Study Questions on a Nanobody for a Bacterial NUDIX Hydrolase

The target is a NUDIX hydrolase from Bacteria, possibly one domain of a longer protein.

Target sequence: MQPYQESLFPVSIKGIVQISDKILLLKNEREEWELPGGKLEKGETPEECLIREMYEETQIASSVQGIIDAWLYRIGAKEILIVTYLMKVEPASSQTIKVSHEHKEIGMFSLNEIAELNMPMGYKTSIGRAVGRVINPV

Starting nanobody, numbered straight along the chain: QVQLVESGGGLVQSGDSLRLSCTASGRISGIYDMGWYRQAPGKRRELVADIDSDGSLDYADSVKGRFTISRDNTKDTVYLQMNSLKPEDTAVYYCNAIRLWAMLEYWGKGTQVTVSS

Computed backbone of the complex, before any changes:
């Protein structure tokens, strides 16, 4: 028997933050909206990654409430495993939201607005699951 | 934001070689995974060769041993050396740049390669 070849997937941890019934999103340089988060680094848990990424991107102190889903984001011939968490922010930190240099702006959107945003459907699906609404029922 | 310009395509005979170039409008060293894709008429676009930001290489099975991807970081240019060309290699060849962790992807406009028997 031939030994099995490893399959290695990059992992990105994304966080859903709801403040005053709106969802926190970041706009990238292609004018697309995305959930906050990023690369899982060696030696950190997914929760630690997300808390770190949230602070780096928005300066919001936060904690993880629970996992929402996992799905594959396809880009070129590459696949990234996206793991999505629901987050909670501390009330004091929500008063000081700053965008990182990696993003053009921060936005807060209602679910109705999110349905129309220039944003991958996978993120919209994850947001719907997190808030108990179905944007595209199955 | 990065703009990509391909060059070096053309009409050649079976067995010939071609070298494609893709020049980026900005710095690609250590930031982008760079790749070549191709699309033949009636087929889906497929990966030909990729060179990751750390230098790791990947090739489609159909081109292994015949094609070589390389990068010149001082010129922000990626090359595809295509040897022993076959009629099956006929396609539009596209340069691609990916910032994997930002989930950003950029494409060139493509260059035609036609290999006659």
């Amino acid at each position: 028997m031939q030994p099995y070849q490893e399959s290695l997937f990059p992992v990105s941890i994304k966080g859903i933050v709801q403040i005053s019934d709106k969802i926190l999103l970041l706009k990238n340089e292609r004018e697309e909206w995305e959930l906050p988060g990023g690369k899982l680094e060696k030696g950190e848990t997914p929760e630690e990654c997300l808390i770190r990424e949230m602070y780096e991107e928005t300066q919001i102190a936060s904690s993880v409430q629970g996992i929402i889903d996992a799905w594959l984001y396809r880009i070129g011939a590459k696949e990234i495993l996206i793991v999505t968490y629901l987050m909670k922010v501390e009330p004091a930190s929500s008063q000081t939201i700053k965008v990182s240099h990696e993003h053009k702006e921060i936005g807060m959107f209602s679910l109705n607005e999110i349905a129309e945003l220039n944003m991958p459907m996978g993120y919209k699906t994850s947001i719907g699951r997190a808030v108990g609404r179905v944007i595209n029922p199955v | 934001q990065v703009q990509l310009v391909e060059s070096g395509g053309g009409l050649v005979q079976s067995g010939d070689s071609l070298r494609l170039s893709c020049t980026a409008s900005g710095r690609i060293s250590g930031i982008y995974d760079m790749g070549w894709y191709r699309q033949a008429p009636g087929k889906r676009r497929e990966l030909v060769a990729d060179i990751d930001s750390d230098g790791s290489l990947d090739y489609a099975d159909s081109v292994k041993g015949r094609f070589t991807i390389s990068r010149d970081n001082t010129k922000d240019t990626v090359y595809l050396q295509m040897n022993s060309l076959k009629p099956e290699d006929t396609a539009v060849y596209y340069c691609n740049a990916i910032r994997l962790w930002a989930m950003l992807e950029y494409w060139g406009k493509g260059t035609q390669v036609t290999v006659s028997s």

The structures and binding outcomes described here all come from a structure prediction model rather than from measurement, so whether any of these nanobodies really binds is unknown.

In the starting nanobody, Met103 sits in CDR3 and rests against the target's Tyr73, Ile80 and Ile82. What happens with p.Met103Trp, which puts a large aromatic ring there? The substitution is predicted to be strongly damaging, and the starting design stays the current lead. The model finds no placement it trusts, so there are no new contacts to read. The likely problem is bulk: tryptophan may be too big for this spot.

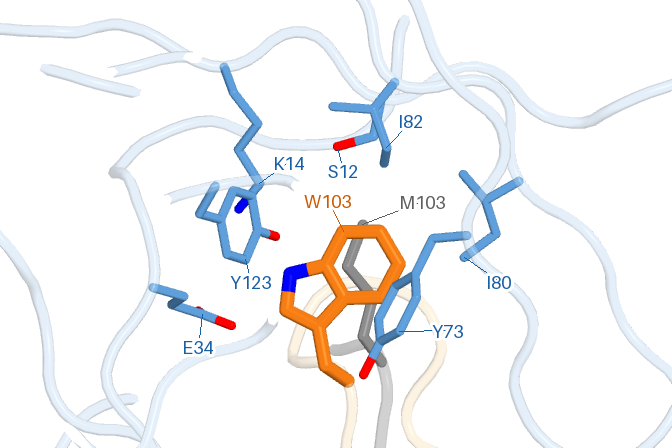
Close-up of p.Met103Trp, with the old side chain gray, the new one orange, and the target's Ser12, Lys14, Glu34, Tyr73, Ile80, Ile82 and Tyr123 blue. In every panel, a dashed line is a polar contact in that particular model; only those that persist from model to model count as bonds in the text.

Next door in CDR3, the binder's Leu104 lies against the target's Asn28, Glu29 and Arg30. How does p.Leu104Tyr fare, given that it adds both a ring and a hydroxyl? It is predicted to be advantageous, and the variant becomes the current lead. Tyr104 hydrogen-bonds to Glu29 and still covers Glu29 and Arg30, while the backbone of the binder's Met103 gains a hydrogen bond to Tyr73. A polar aromatic probably suits this charged patch better than a purely greasy side chain.

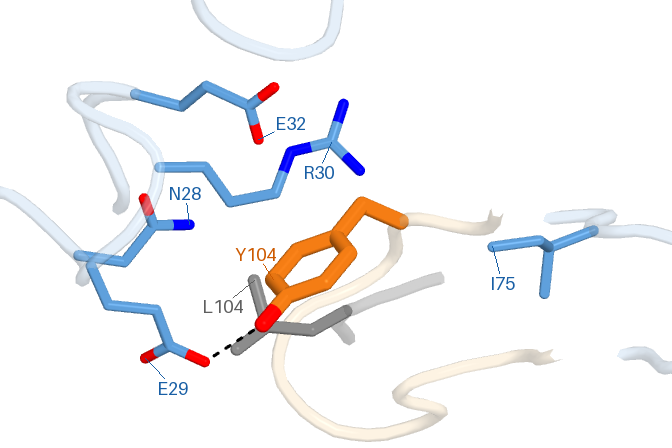
Close-up of p.Leu104Tyr with the target's Asn28, Glu29, Arg30, Glu32 and Ile75.

The binder's Glu105, also in CDR3, touches the target's Ile75 with its side chain and hydrogen-bonds to Arg30 through its backbone. Would p.Glu105Tyr, trading a negative charge for an aromatic ring, help or hurt? The prediction is strongly damaging, and the current lead is kept. No reliable pose emerges, so the contacts cannot say why. Added bulk and lost charge are both plausible causes.

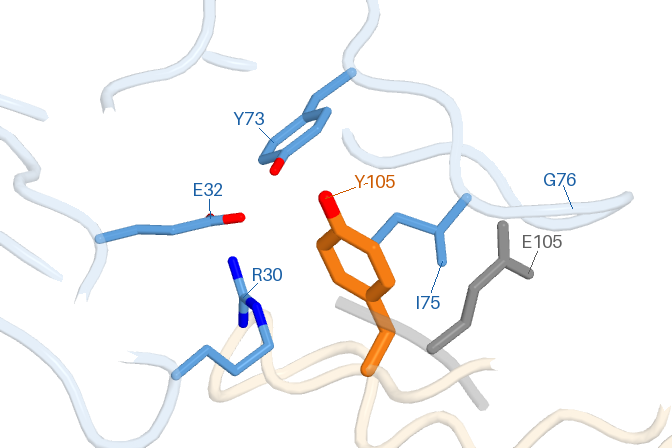
Close-up of p.Glu105Tyr with the target's Arg30, Glu32, Tyr73, Ile75 and Gly76.

Back at position 103, the binder's Met103 now packs against the target's Tyr73, Ile82 and Tyr123, and its backbone hydrogen-bonds to Tyr73. What does p.Met103Leu do, swapping one hydrophobic side chain for another of similar size? This substitution is predicted to be advantageous and is carried forward as the current lead. Leu103 keeps all of those contacts and adds Ile80. A compact, greasy side chain appears to match this hydrophobic pocket well.

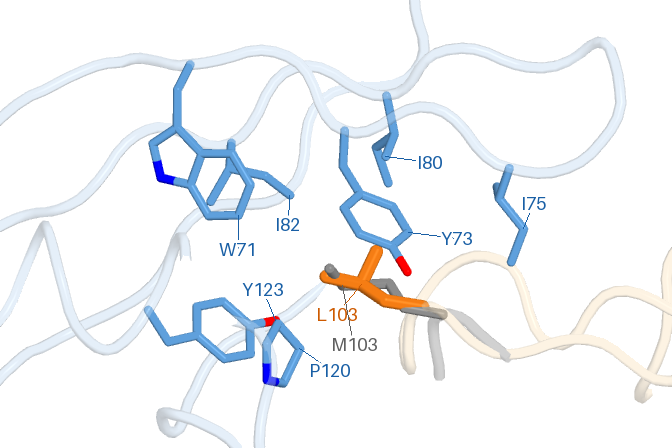
Close-up of p.Met103Leu with the target's Trp71, Tyr73, Ile75, Ile80, Ile82, Pro120 and Tyr123.

At the start of the same loop, the binder's Arg99 forms a salt bridge with the target's Glu29. What if p.Arg99Ile replaces that charge with a hydrophobic side chain? The variant is predicted to be damaging, though not among the most severe cases, and the lead does not change. Ile99 makes only marginal contact with Arg30, and the binder's Tyr104 loses its hydrogen bond to Glu29. The missing positive charge opposite Glu29 is the likely reason.

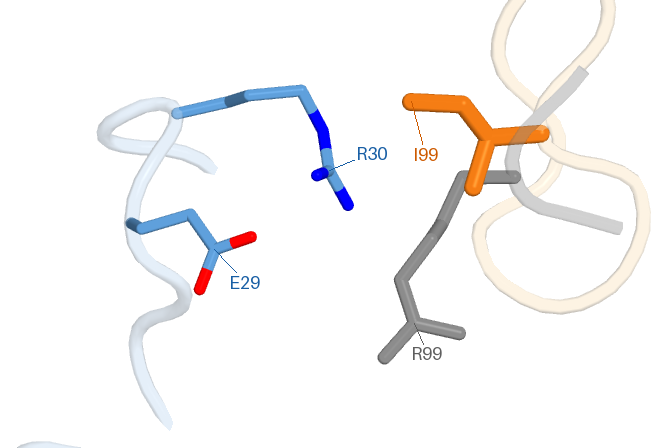
Close-up of p.Arg99Ile with the target's Glu29 and Arg30.

The binder's Leu100, in CDR3, nestles against the target's Pro10, Lys78 and Ile80. Can p.Leu100Tyr make use of the same surface with a larger, polar aromatic? A strongly damaging effect is predicted, and the current lead stands. The model does not settle on a dependable pose, so any explanation is tentative, but the extra size may not fit here.

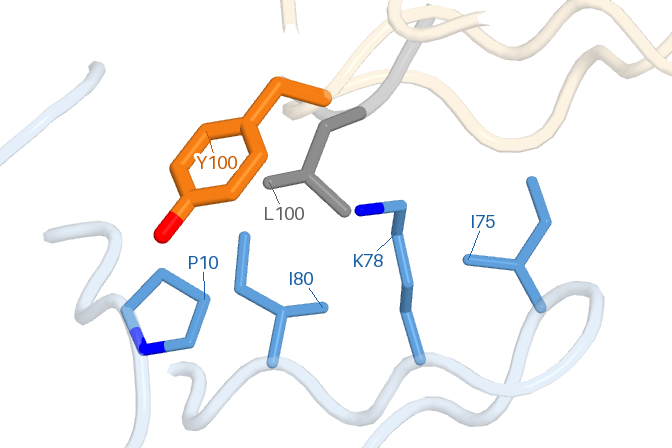
Close-up of p.Leu100Tyr, the variant laid onto the earlier design's pose, with the target's Pro10, Ile75, Lys78 and Ile80.

The binder's Tyr104 hydrogen-bonds to the target's Glu29 and packs against Glu29 and Arg30. How much depends on that side chain, if p.Tyr104Ala trims it to a methyl group? A great deal, by this prediction: the substitution is strongly damaging and is not kept. Ala104 touches only Arg30, and the backbone of the binder's Leu103 trades its hydrogen bond to Tyr73 for one to Arg30. Losing the ring and its hydroxyl plausibly accounts for the drop.

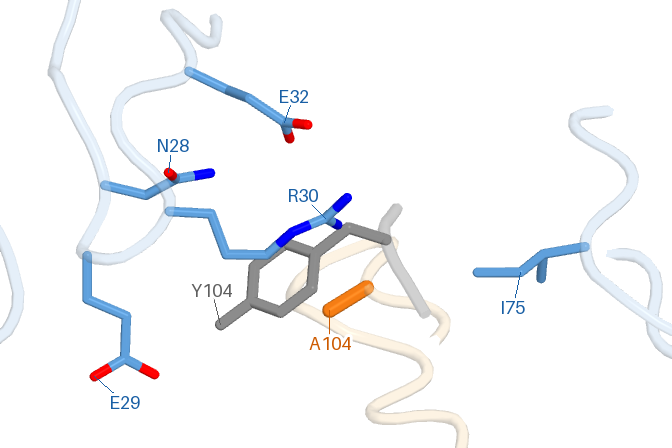
Close-up of p.Tyr104Ala with the target's Asn28, Glu29, Arg30, Glu32 and Ile75.

The binder's Leu103 packs against the target's Tyr73, Ile80, Ile82 and Tyr123, with a backbone hydrogen bond to Tyr73. Is p.Leu103Val, which stays hydrophobic but is one carbon smaller, an equivalent choice? It is not: the model predicts strong damage, and Leu103 remains in the lead. Val103 reaches only Tyr73 and Ile80, and the backbone hydrogen bond disappears. New contacts elsewhere, including a salt bridge from the binder's Asp52 to Lys78, do not make up for this. The shorter side chain probably leaves the pocket underfilled.

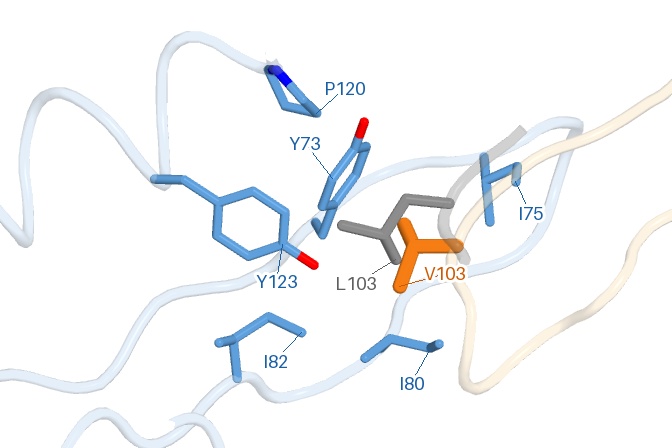
Close-up of p.Leu103Val with the target's Tyr73, Ile75, Ile80, Ile82, Pro120 and Tyr123.

In the current lead, the binder's Glu105 has its backbone hydrogen bond to the target's Arg30, packs against Ile75, and hydrogen-bonds through its side chain to the backbone of Gly76. What should we expect of p.Glu105Phe, an aromatic with no hydroxyl? Again the predicted effect is strongly damaging, and the lead is unchanged. With no trustworthy pose, the cause stays open. Phenylalanine, like tyrosine, is bulky and cannot replace glutamate's charge.

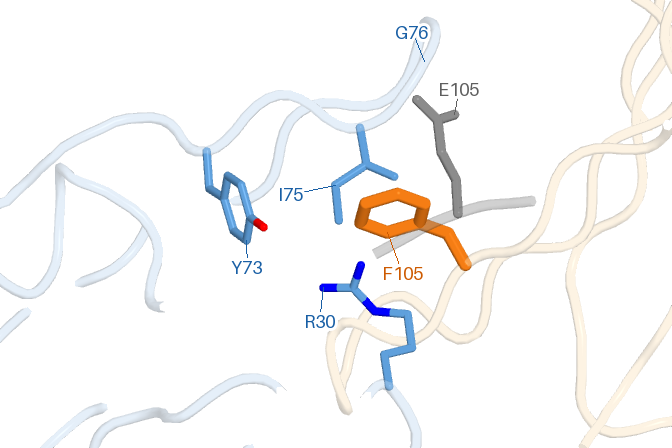
Close-up of p.Glu105Phe with the target's Arg30, Tyr73, Ile75 and Gly76.

Since the target's Lys14 lies near the pocket filled by the binder's Leu103, could p.Leu103Glu give up contacts with Tyr73, Ile80, Ile82 and Tyr123 for a charge pair? The substitution is predicted to be strongly damaging, and the lead holds. Glu103 does form a salt bridge with Lys14 and hydrogen bonds with Ser12 and Tyr123, but it no longer packs on Ile80 or Ile82. Placing a charge in a largely hydrophobic pocket likely costs more than the new polar contacts return.

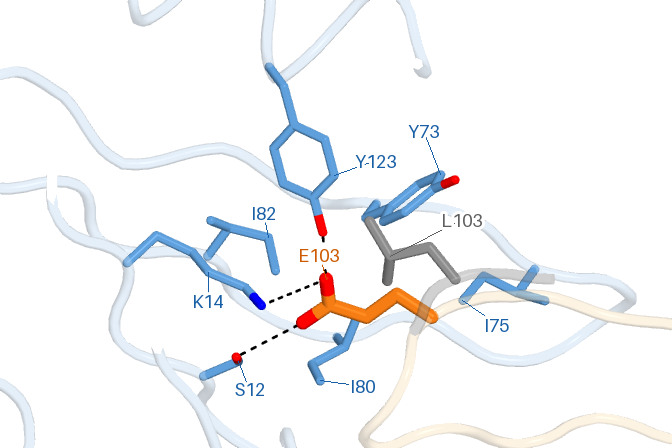
Close-up of p.Leu103Glu with the target's Ser12, Lys14, Tyr73, Ile75, Ile80, Ile82 and Tyr123.

What about the opposite charge, p.Leu103Arg, replacing the same leucine and its packing on the target's Tyr73, Ile80, Ile82 and Tyr123? This too is predicted to be strongly damaging, so the current lead is retained. Arg103 pairs with Glu34 and hydrogen-bonds to Tyr123, yet it sits close to the like-charged Lys14 and loses Ile82. As with glutamate, a charged side chain seems poorly suited to this pocket.

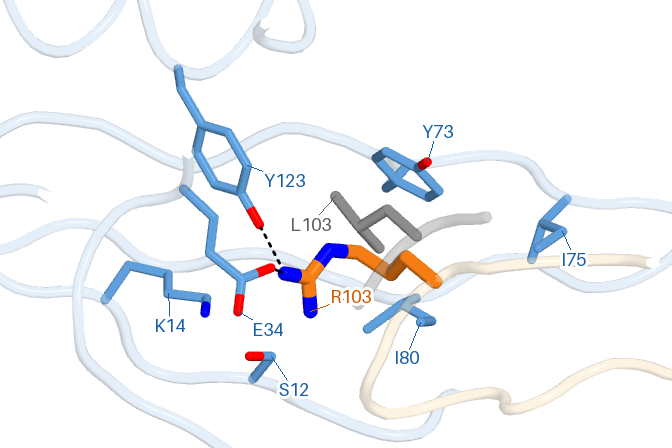
Close-up of p.Leu103Arg with the target's Ser12, Lys14, Glu34, Tyr73, Ile75, Ile80 and Tyr123.

The binder's Ile98, early in CDR3, packs against the target's Ile75 and Lys78. Does p.Ile98Val, the loss of a single carbon, matter? Strongly so, according to the model, which calls it damaging and leaves the lead in place. Val98 keeps Ile75 but gives up Lys78, and the binder's Leu103 loses Tyr123. Reduced reach may contribute, though so small a trim does not clearly explain so large an effect.

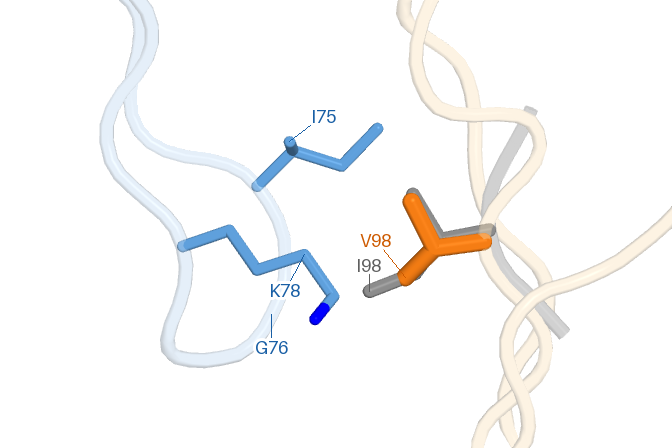
Close-up of p.Ile98Val with the target's Ile75, Gly76 and Lys78.

Consider p.Ile98Pro at the same position, where the binder's isoleucine touches the target's Ile75 and Lys78. Can the loop accept a proline? The prediction is strongly damaging, and Ile98 stays. There is no credible pose to examine. Proline restricts the backbone, which may disturb the loop, but the contacts cannot confirm it.

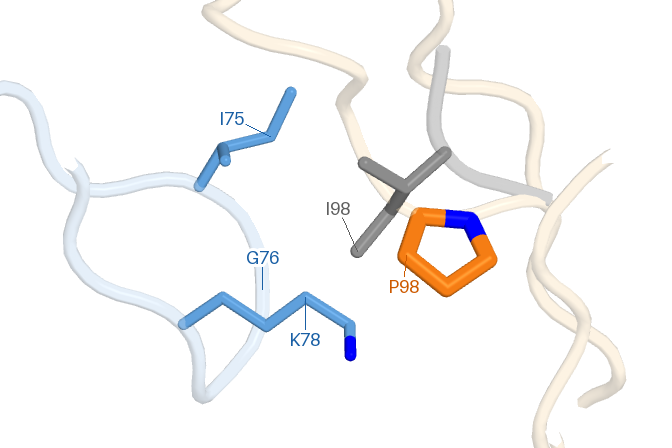
Close-up of p.Ile98Pro, the variant laid onto the earlier design's pose, with the target's Ile75, Gly76 and Lys78.

The binder's Trp101, near the middle of CDR3, covers the target's Pro10, Val11, Ser12, Lys39 and Ile80. What follows from p.Trp101Tyr, a smaller aromatic carrying a hydroxyl? The substitution is predicted to be advantageous, and this variant becomes the current lead. Tyr101 keeps every contact except the one with Val11. The contact list therefore does not explain the gain; at most, it shows that a smaller ring can cover most of the same surface.

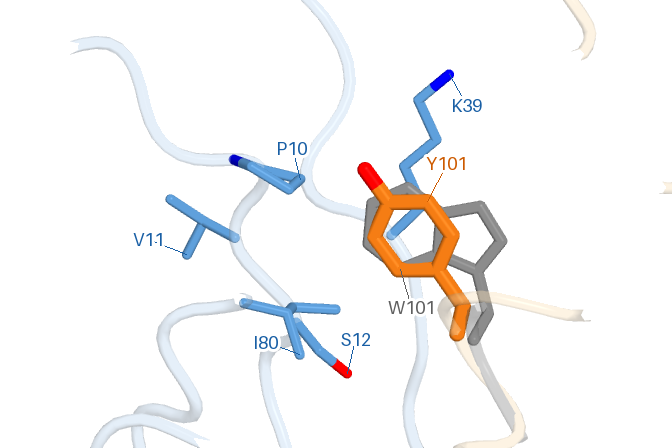
Close-up of p.Trp101Tyr with the target's Pro10, Val11, Ser12, Lys39 and Ile80.

With Tyr101 now in place, does p.Tyr104Ala give a different answer? The binder's Tyr104 still hydrogen-bonds to the target's Glu29 and packs on Glu29 and Arg30. The substitution is once more predicted to be damaging, though less severely than before, and is set aside. Ala104 again keeps only Arg30, and the backbone hydrogen bond from the binder's Leu103 to Tyr73 is lost. The missing aromatic, polar side chain remains the likely reason.

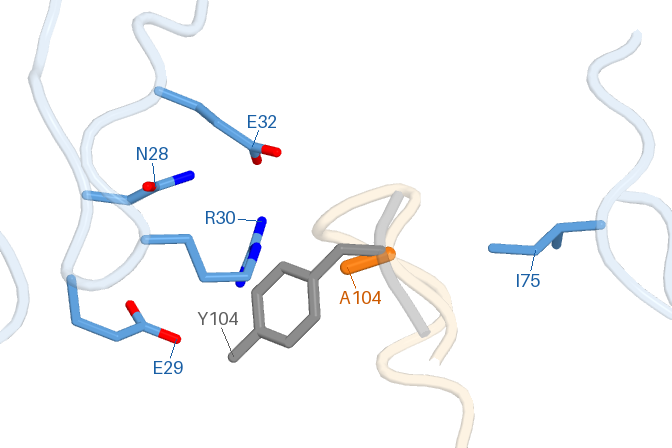
Close-up of p.Tyr104Ala, made with Tyr101 in place, with the target's Asn28, Glu29, Arg30, Glu32 and Ile75.

Away from CDR3, the binder's Asp33 in CDR1 packs on the target's Lys78 and forms a salt bridge with it. What does p.Asp33Gly, which removes the side chain altogether, do? It is predicted to be strongly damaging, and the lead is unaltered. Gly33 has no steady contact with the target, and the binder's Tyr37 loses its packing on Gly76. Losing a negative charge opposite Lys78 is the simplest explanation.

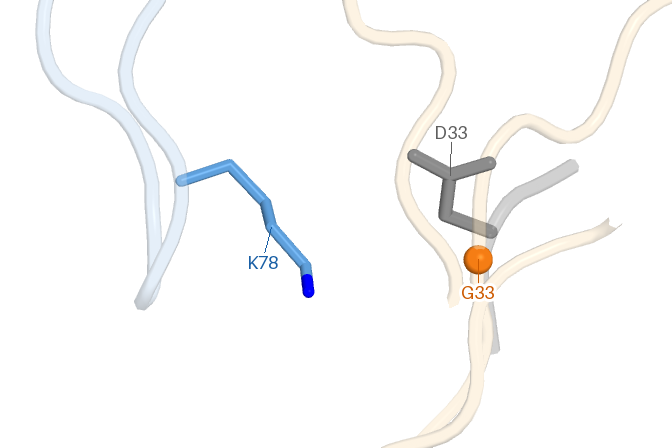
Close-up of p.Asp33Gly with the target's Lys78.

The binder's Leu100 packs on the target's Pro10, Lys78 and Ile80. Is p.Leu100Ile, a same-sized hydrophobic with a different branch point, interchangeable with it? Nearly: the substitution is predicted to be tolerated, with no real change either way, so the current lead keeps Leu100. Ile100 retains Lys78 and Ile80 but not Pro10. Similar size and greasiness probably explain the neutral result.

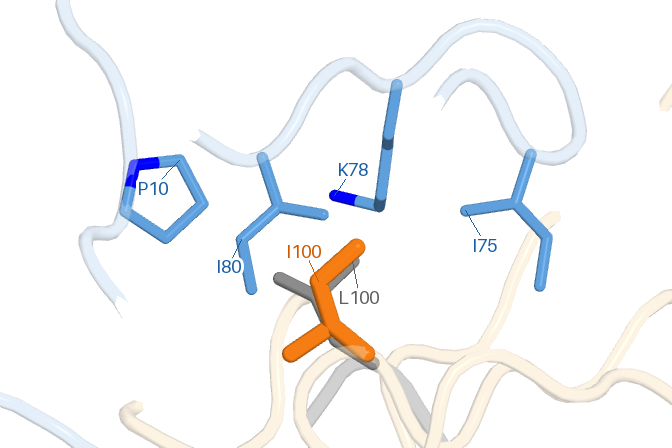
Close-up of p.Leu100Ile with the target's Pro10, Ile75, Lys78 and Ile80.

The best design overall therefore carries p.Trp101Tyr, p.Met103Leu and p.Leu104Tyr, and is predicted to be far better than the starting nanobody.

Best design: QVQLVESGGGLVQSGDSLRLSCTASGRISGIYDMGWYRQAPGKRRELVADIDSDGSLDYADSVKGRFTISRDNTKDTVYLQMNSLKPEDTAVYYCNAIRLYALYEYWGKGTQVTVSS

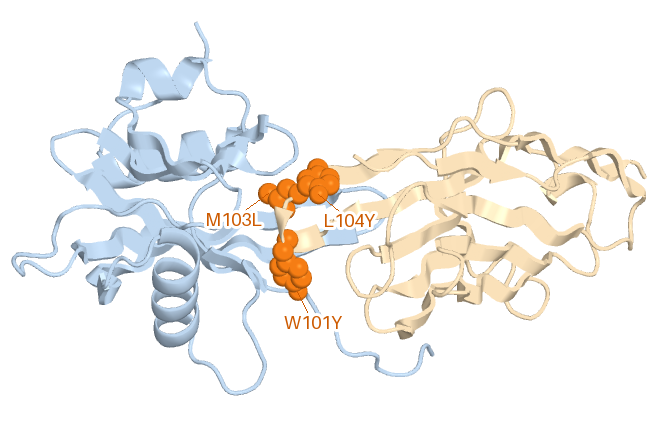
The whole final complex, with the target pale blue, the binder pale orange, and the side chains that differ from the start shown as orange spheres.

What, then, does this target want from a binder? The predictions favor a CDR3 that presents a mostly hydrophobic face flanked by well-placed charges. At binder position 103, they favor leucine for the pocket around Tyr73, Ile80, Ile82 and Tyr123: methionine is second to it, while valine, tryptophan and either charge are best avoided. Position 100 accepts leucine or isoleucine but not tyrosine. Position 98 favors isoleucine over valine or proline. At position 101, tyrosine is preferred to tryptophan, for reasons the contacts leave unclear, and nothing non-aromatic has been tried.

Polar and charged partners matter around the edges. Position 104 favors tyrosine, beside Glu29 and Arg30, over leucine or alanine. An arginine at 99 facing Glu29 and an aspartate at 33 facing Lys78 both look worth keeping, though only one replacement tests each. Glutamate at 105 is favored over tyrosine or phenylalanine, without showing whether charge or size decides. The broad lesson is to match side-chain size closely in the hydrophobic pocket, keep charges out of it, and preserve the opposite-charge pairs around it.